# A nanobody against a Methanocella response regulator, position by position

The starting design was a 113-residue nanobody (VHH) that sat against helices and loops of a putative response regulator from Methanocella, using its three CDRs and part of its framework. Nothing was tested at the bench: the structures and all effects on binding were predicted by a model.

Target, possibly one domain of the full protein: MDRLLIVDDNIELLCLYKKMLSVQGKYDIAGMAGNGRDAVIKYKKLKKKPDLVLMDVNMPELDGISAAREIRRYDRGAKIIFVTAEQVYNSDMPPELSGASILRKPFSRAEFIGAIKQALKKRLDDDKN

Starting nanobody: EVQLVESGGGVVQPGGSLRLSCVASRIAVSKDGMAWYRQTPGNQRDWLATINILGRTNYADSVKGRFTVSRDNAKNTVYLQMNSLRPEDTALYYCRDNYRGYWGQGTLVTVSS

Predicted structure:
Amino acid sequence: MDRLLIVDDNIELLCLYKKMLSVQGKYDIAGMAGNGRDAVIKYKKLKKKPDLVLMDVNMPELDGISAAREIRRYDRGAKIIFVTAEQVYNSDMPPELSGASILRKPFSRAEFIGAIKQALKKRLDDDKN
Amino acid sequence: EVQLVESGGGVVQPGGSLRLSCVASRIAVSKDGMAWYRQTPGNQRDWLATINILGRTNYADSVKGRFTVSRDNAKNTVYLQMNSLRPEDTALYYCRDNYRGYWGQGTLVTVSS
Repeated sequence: MDRLLIVDDNIELLCLYKKMLSVQGKYDIAGMAGNGRDAVIKYKKLKKKPDLVLMDVNMPELDGISAAREIRRYDRGAKIIFVTAEQVYNSDMPPELSGASILRKPFSRAEFIGAIKQALKKRLDDDKN
Repeated sequence: EVQLVESGGGVVQPGGSLRLSCVASRIAVSKDGMAWYRQTPGNQRDWLATINILGRTNYADSVKGRFTVSRDNAKNTVYLQMNSLRPEDTALYYCRDNYRGYWGQGTLVTVSS
């Protein structure tokens, strides 16, 4: 079962993501965080690393891009999907976030699950770049 | 070496305004999330406001509507505009670079009649 850390400051969205993932029966929620700092702390504290992080970008205090950079300093192989309404492209990302993907809000259930499946299938040699 | 230097603190009456500045060296404020915190004696630093790498701003509930964070990339400076100041806003104010975790030395704001 793939283990996901889901991060968004909107509690209603966290509950929605949890429900959509539970219906699939293939995913375990390794943790939930309501802000970027808590996301970094939880990533570091989990005994078994998450297989994927779903990271909101626009969050109070520590934004998702900054949080992802901290996570990648700790674990360079961390797999990250940014889930955002922002007009942001892969070319806008700092080099430390190479290979992270972007899922735009709003999205359908199919788009949400599809993005997760694609990110989990990513080859390890893509992370060595 | 990275330095963050806050300025603009001082003594102001309740209802007054101040603008704090944070001048950065050896980093570009446009490339990191930058944040403002404040601290009273014996307490942890409280987050107030952030301007992220994309230029979006977020505020703690206690200052929302009264404080505005902004930046000037040409001057490599982040600002905190503080309006409608209250005695409980009295604190040492710090800016922080969110990627590397550097702190400034702080600038004191005192709000008293």

Numbering is sequential along each chain and follows no antibody scheme.

The target loop from N58 to D63 lay in the middle of the site, with binder Y37, W47, T50 and N98 gathered around its E61. On one side, binder I53, L54 and R56 in CDR2 covered target I65, E86 and V88. On the other, binder K31 and D32 in CDR1 met target R69, while Y99 in CDR3 reached target R69, R73 and E96. Each trial was compared with the running best, initially this design.

## The central loop and its edge

Trial 1 changed N to L at position 58 of the binder, and here the mutation lowered predicted binding. This CDR2 asparagine had hydrogen-bonded to the target's own N58 and to the backbone of target M59, while resting against P60. The mutant could not be placed reliably, so its contacts were unknown. Leucine has no side-chain donor or acceptor, which makes the loss of those polar interactions a likely cause.

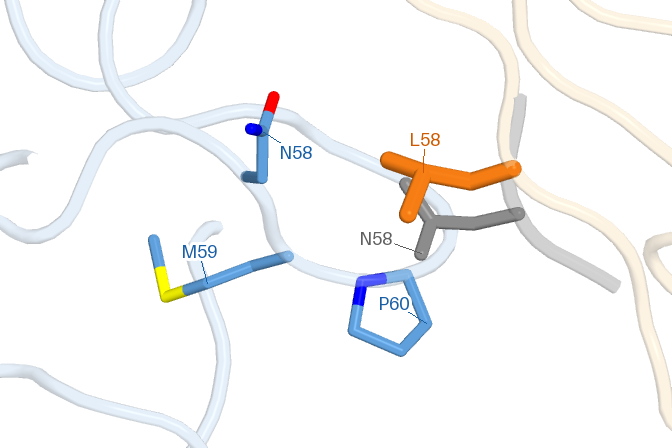
N to L at binder position 58, with the old side chain in gray, the new one in orange, and target N58, M59 and P60 in blue. Throughout, dashed lines are the polar contacts of just the one model drawn; a bond that most other predictions lack is treated as absent in the text.

Trial 2 was R to I at position 56, and what it did to predicted binding was leave it about as it was. Arginine had lain against target E86 and formed a salt bridge with it. Isoleucine kept the contact without the charge pair. Binder L54 shifted from target E86 to D92, and binder Y99 lost its hydrogen bond to target E96. The salt bridge appeared dispensable, but the mutation was not kept.

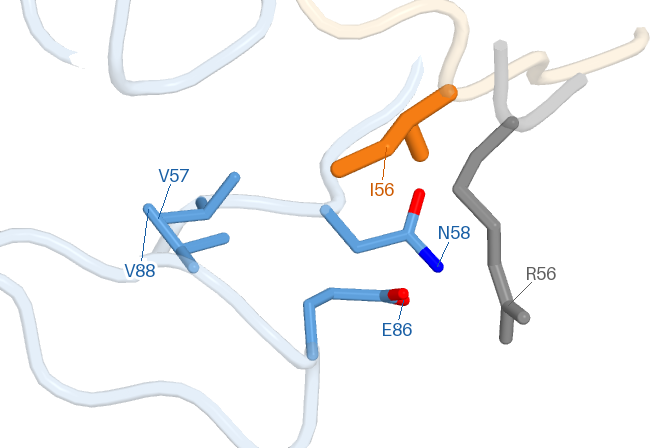
R to I at position 56, beside target V57, N58, E86 and V88.

In trial 3, according to the structural model, N to D at position 98 decreased binding to the target. The CDR3 asparagine had hydrogen-bonded to the backbone of target E61 and touched L62. No trustworthy arrangement emerged for aspartate. The two side chains are nearly the same shape, so the trouble was plausibly a negative charge placed near target E61 and D63.

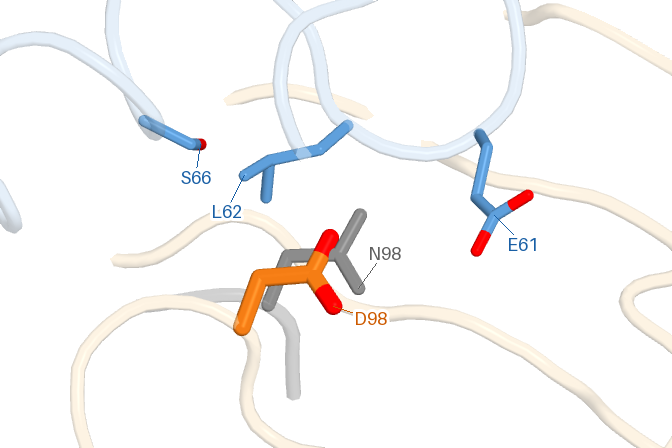
N to D at position 98, with target E61, L62 and S66.

In trial 4, predicted affinity following N to L at position 52 fell far below that of the running best. This CDR2 asparagine had sat against target D63, and the mutant complex was too uncertain to read. One possible explanation is that a carboxylate tolerates a small polar neighbour much better than a branched hydrocarbon, which screens it from water and offers no hydrogen bond in return.

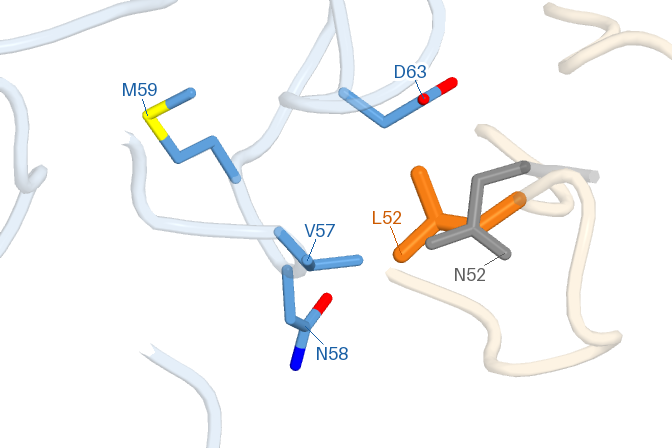
N to L at position 52, near target V57, N58, M59 and D63.

Trial 5 made the mutation N to F at position 98, which raised predicted binding. Phenylalanine gave up the hydrogen bond to the target E61 backbone but spread across E61, L62 and S66, and the neighbouring binder Y99 gained packing against target E96. Broader coverage seemed to be worth more than the hydrogen bond, which also supported charge as the problem with aspartate. The F98 design became the running best.

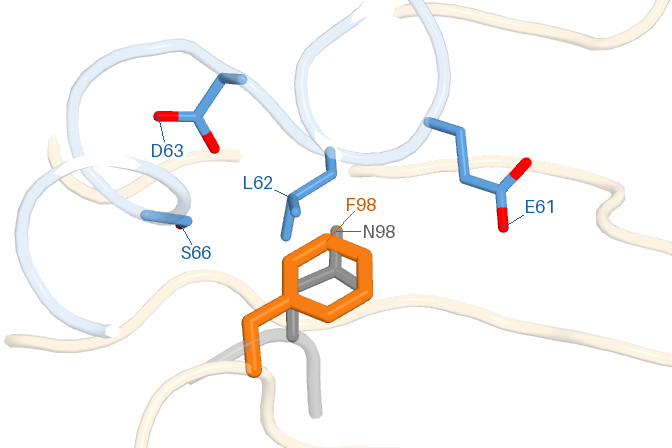
N to F at position 98, alongside target E61, L62, D63 and S66.

Trial 6 was G to Q at position 33, and its effect on modelled binding was to weaken it. The CDR1 glycine had only grazed target S66. Glutamine hydrogen-bonded to S66 and to the backbone of target E61 and D63, and pressed against D63 and S66. Binder N52 also gained a hydrogen bond to target D63, while binder F98 lost contact with S66. These mostly added contacts did not explain the result, though crowding of F98 or the cost of burying an amide may have contributed.

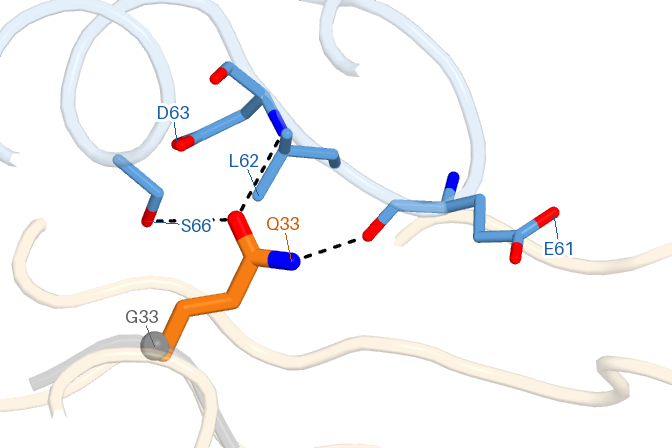
G to Q at position 33, with target E61, L62, D63 and S66.

In trial 7, the model indicated that T to L at position 50 decreased binding. The CDR2 threonine had hydrogen-bonded to the backbone of target E61. Leucine replaced that bond with packing against target P60, E61 and L62, and binder N58 gained contact with M59. However, binder Y37 lost both its hydrogen bond and its packing with target E61, and F98 also came away from that residue. The larger side chain apparently disturbed the whole group holding the glutamate.

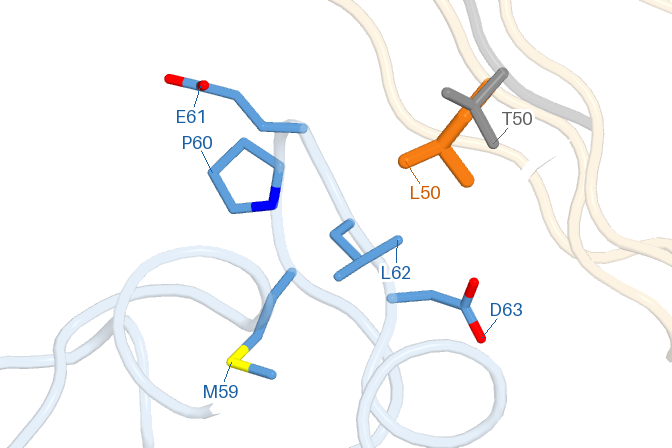
T to L at position 50, next to the target stretch from M59 to D63.

## The flanks around target R69 and V88

In trial 8, computed affinity following I to Y at position 53 increased over the running best. Isoleucine had touched target I65 and P94, and tyrosine kept both while extending to R69 and M93. An aromatic ring can lie against nonpolar side chains and arginine alike, which probably suited this mixed patch. The gain came even though binder D32 lost its salt bridge to target R69 and binder N58 lost contact with P60. Y53 was carried forward with F98.

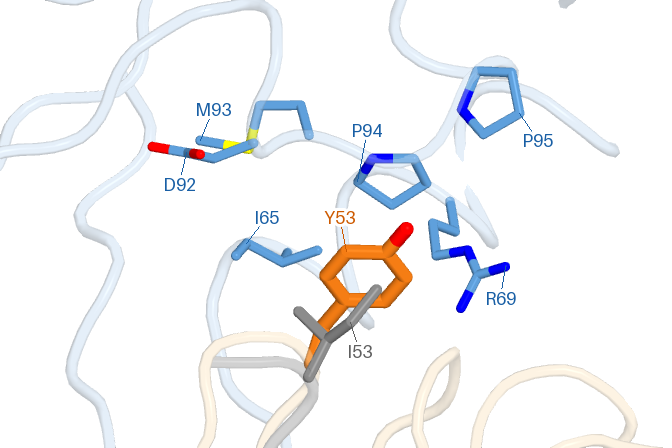
I to Y at position 53, among target I65, R69, M93 and P94.

Trial 9 changed Y to N at position 99, and here predicted binding dropped sharply. Tyrosine had lain against target R69, R73 and E96, hydrogen-bonding to E96 and, through its backbone, to R73. The model gave no dependable placement for the mutant. A short polar side chain was presumably a poor cover for the long aliphatic stems of those target residues.

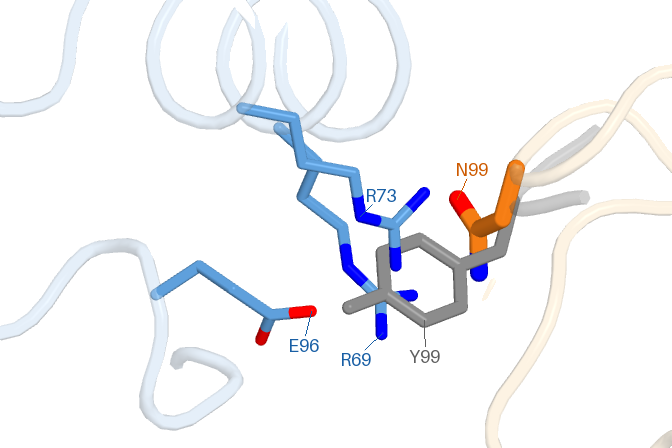
Y to N at position 99, with target R69, R73 and E96.

Trial 10 was R to F at position 56, and what it did to predicted binding was strengthen it. Phenylalanine lost the salt bridge to target E86 but stayed against that residue and also reached V88. The backbone of binder T57 gained a hydrogen bond to target N58. Since isoleucine had removed the same charge without benefit in an earlier background, the ring's reach was the likelier source of the gain. F56 joined Y53 and F98 in the running best.

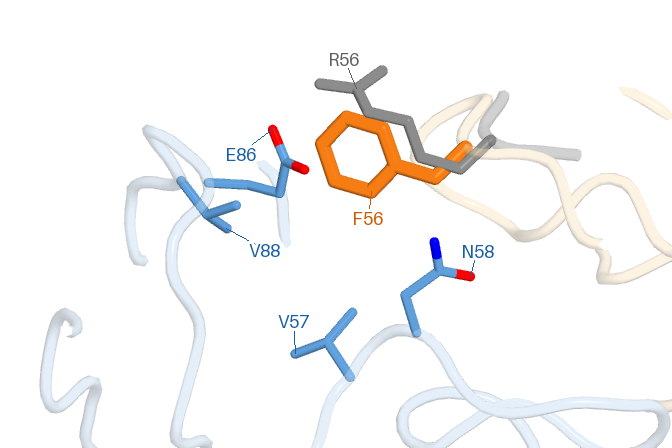
R to F at position 56, beside target V57, N58, E86 and V88.

In trial 11, according to the model, the reversion Y to I at position 53 decreased binding. Isoleucine held on to target I65 and P94 but not R69 or M93, and binder Y99 lost its hydrogen bond to target E96. The salt bridge between binder D32 and target R69 returned without making up the difference. The predicted preference for tyrosine therefore held with either R56 or F56 in the binder, and Y53 stayed.

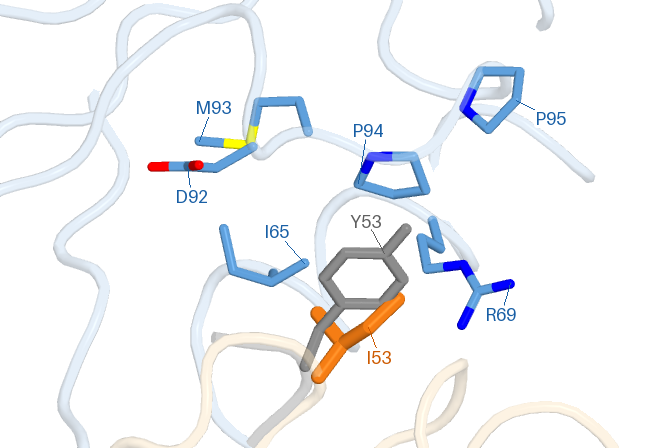
Y to I at position 53, among target I65, R69, M93 and P94.

In trial 12, expected affinity following Y to L at position 99 was roughly maintained relative to the running best. Leucine touched only target R69, giving up tyrosine's packing and hydrogen bonds with R73 and E96. Set beside the asparagine result, this suggested that nonpolar bulk against R69 mattered more than those hydrogen bonds. The running best retained Y99.

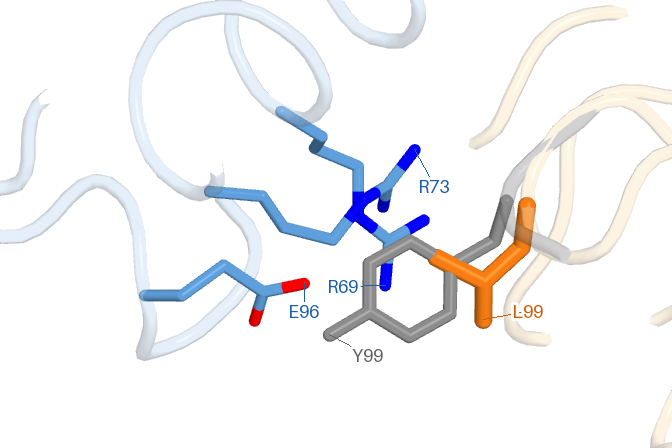
Y to L at position 99, with target R69, R73 and E96.

## The target stretch from E61 to R69

Trial 13 introduced N to Y at position 52, and here the mutation greatly lowered predicted binding. Tyrosine kept asparagine's contact with target D63 and added hydrogen bonds to the backbone of M59 and E61. Nearby, however, binder Y53 came off target I65, F56 came off target E86, and T57 lost its backbone bond to target N58. Fitting the ring seemed to displace the rest of CDR2. Together with the leucine result, this pointed to a site that needed a compact polar residue.

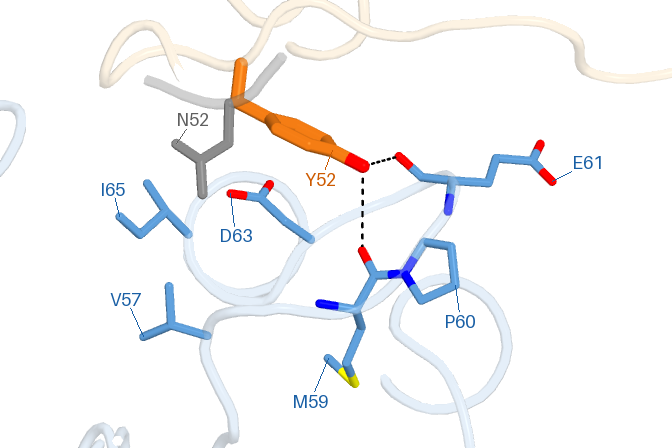
N to Y at position 52, near target M59, P60, E61, D63 and I65.

Trial 14 was D to H at position 32, and its computed effect was to weaken binding. Aspartate by then only brushed target R69, as did histidine. The visible changes lay elsewhere: binder Y53 lost its packing with target R69, and Y99 lost its packing with R69 and R73. The negative charge may have helped position R69 for the tyrosines even without a direct salt bridge.

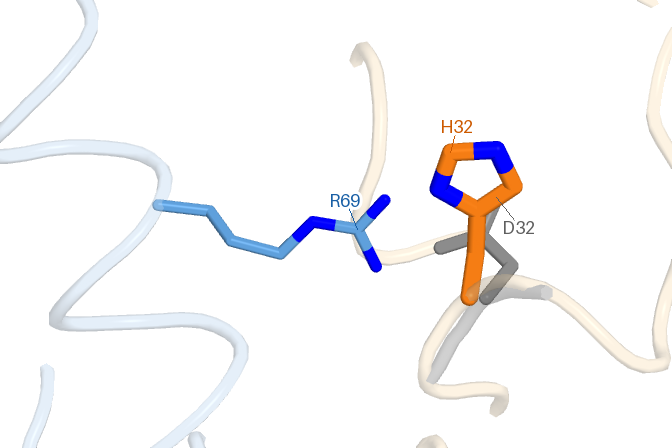
D to H at position 32, with target R69.

In trial 15, the structural model had F to L at position 98 decreasing binding to the target. Phenylalanine had spanned target E61, L62 and S66, whereas leucine reached only L62. Being hydrophobic was apparently not enough at this position, and the broad face of the ring was probably what counted. F98 was retained.

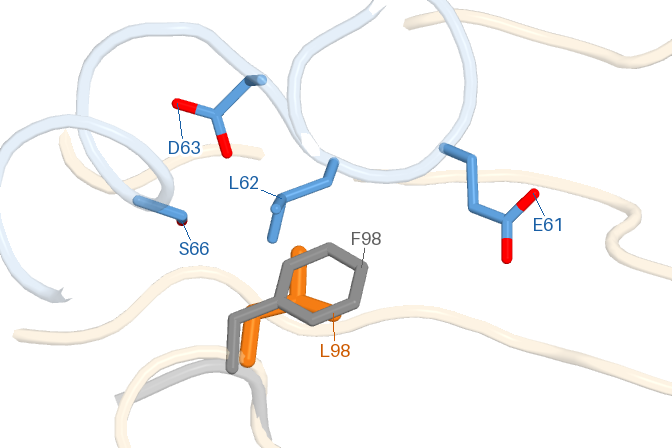
F to L at position 98, alongside target E61, L62, D63 and S66.

## The interface as a whole

The best design overall carried I to Y at position 53, R to F at position 56 and N to F at position 98. It was predicted to bind far better than the start, and its interface was modelled with confidence.

Final nanobody: EVQLVESGGGVVQPGGSLRLSCVASRIAVSKDGMAWYRQTPGNQRDWLATINYLGFTNYADSVKGRFTVSRDNAKNTVYLQMNSLRPEDTALYYCRDFYRGYWGQGTLVTVSS

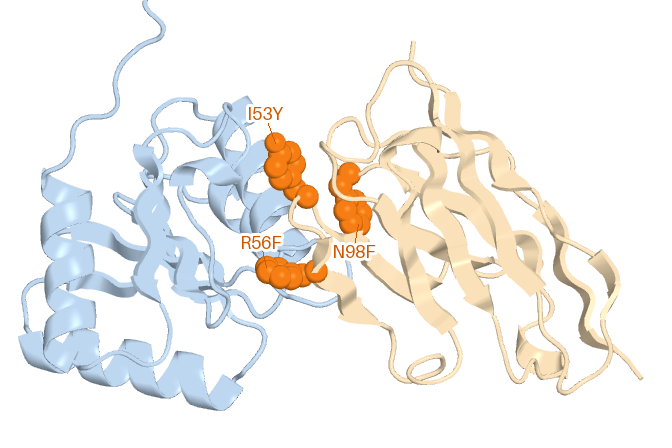
The final complex, with the target in pale blue, the binder in pale orange, and the changed side chains Y53, F56 and F98 as orange spheres.

Although this target surface carried many charges, the predictions favored aromatic coverage of it: phenylalanine at binder position 98 over target E61, L62 and S66, tyrosine at 53 across target I65, R69, M93 and P94, and phenylalanine at 56 against target E86 and V88. Binder position 99 called for nonpolar bulk against target R69, which tyrosine and leucine supplied about equally well.

Along the target's central loop, the predictions favored keeping the binder's small or polar G33, T50, N52 and N58, with framework Y37 and W47 left in place around target E61. They also preferred aspartate to histidine at binder position 32. The changes to avoid were larger or greasier side chains along that loop, above all at 52, a negative charge or a leucine in place of the ring at 98, and a short polar residue at 99. Extra hydrogen bonds did not improve predicted binding when neighbouring aromatic residues lost their packing along the way.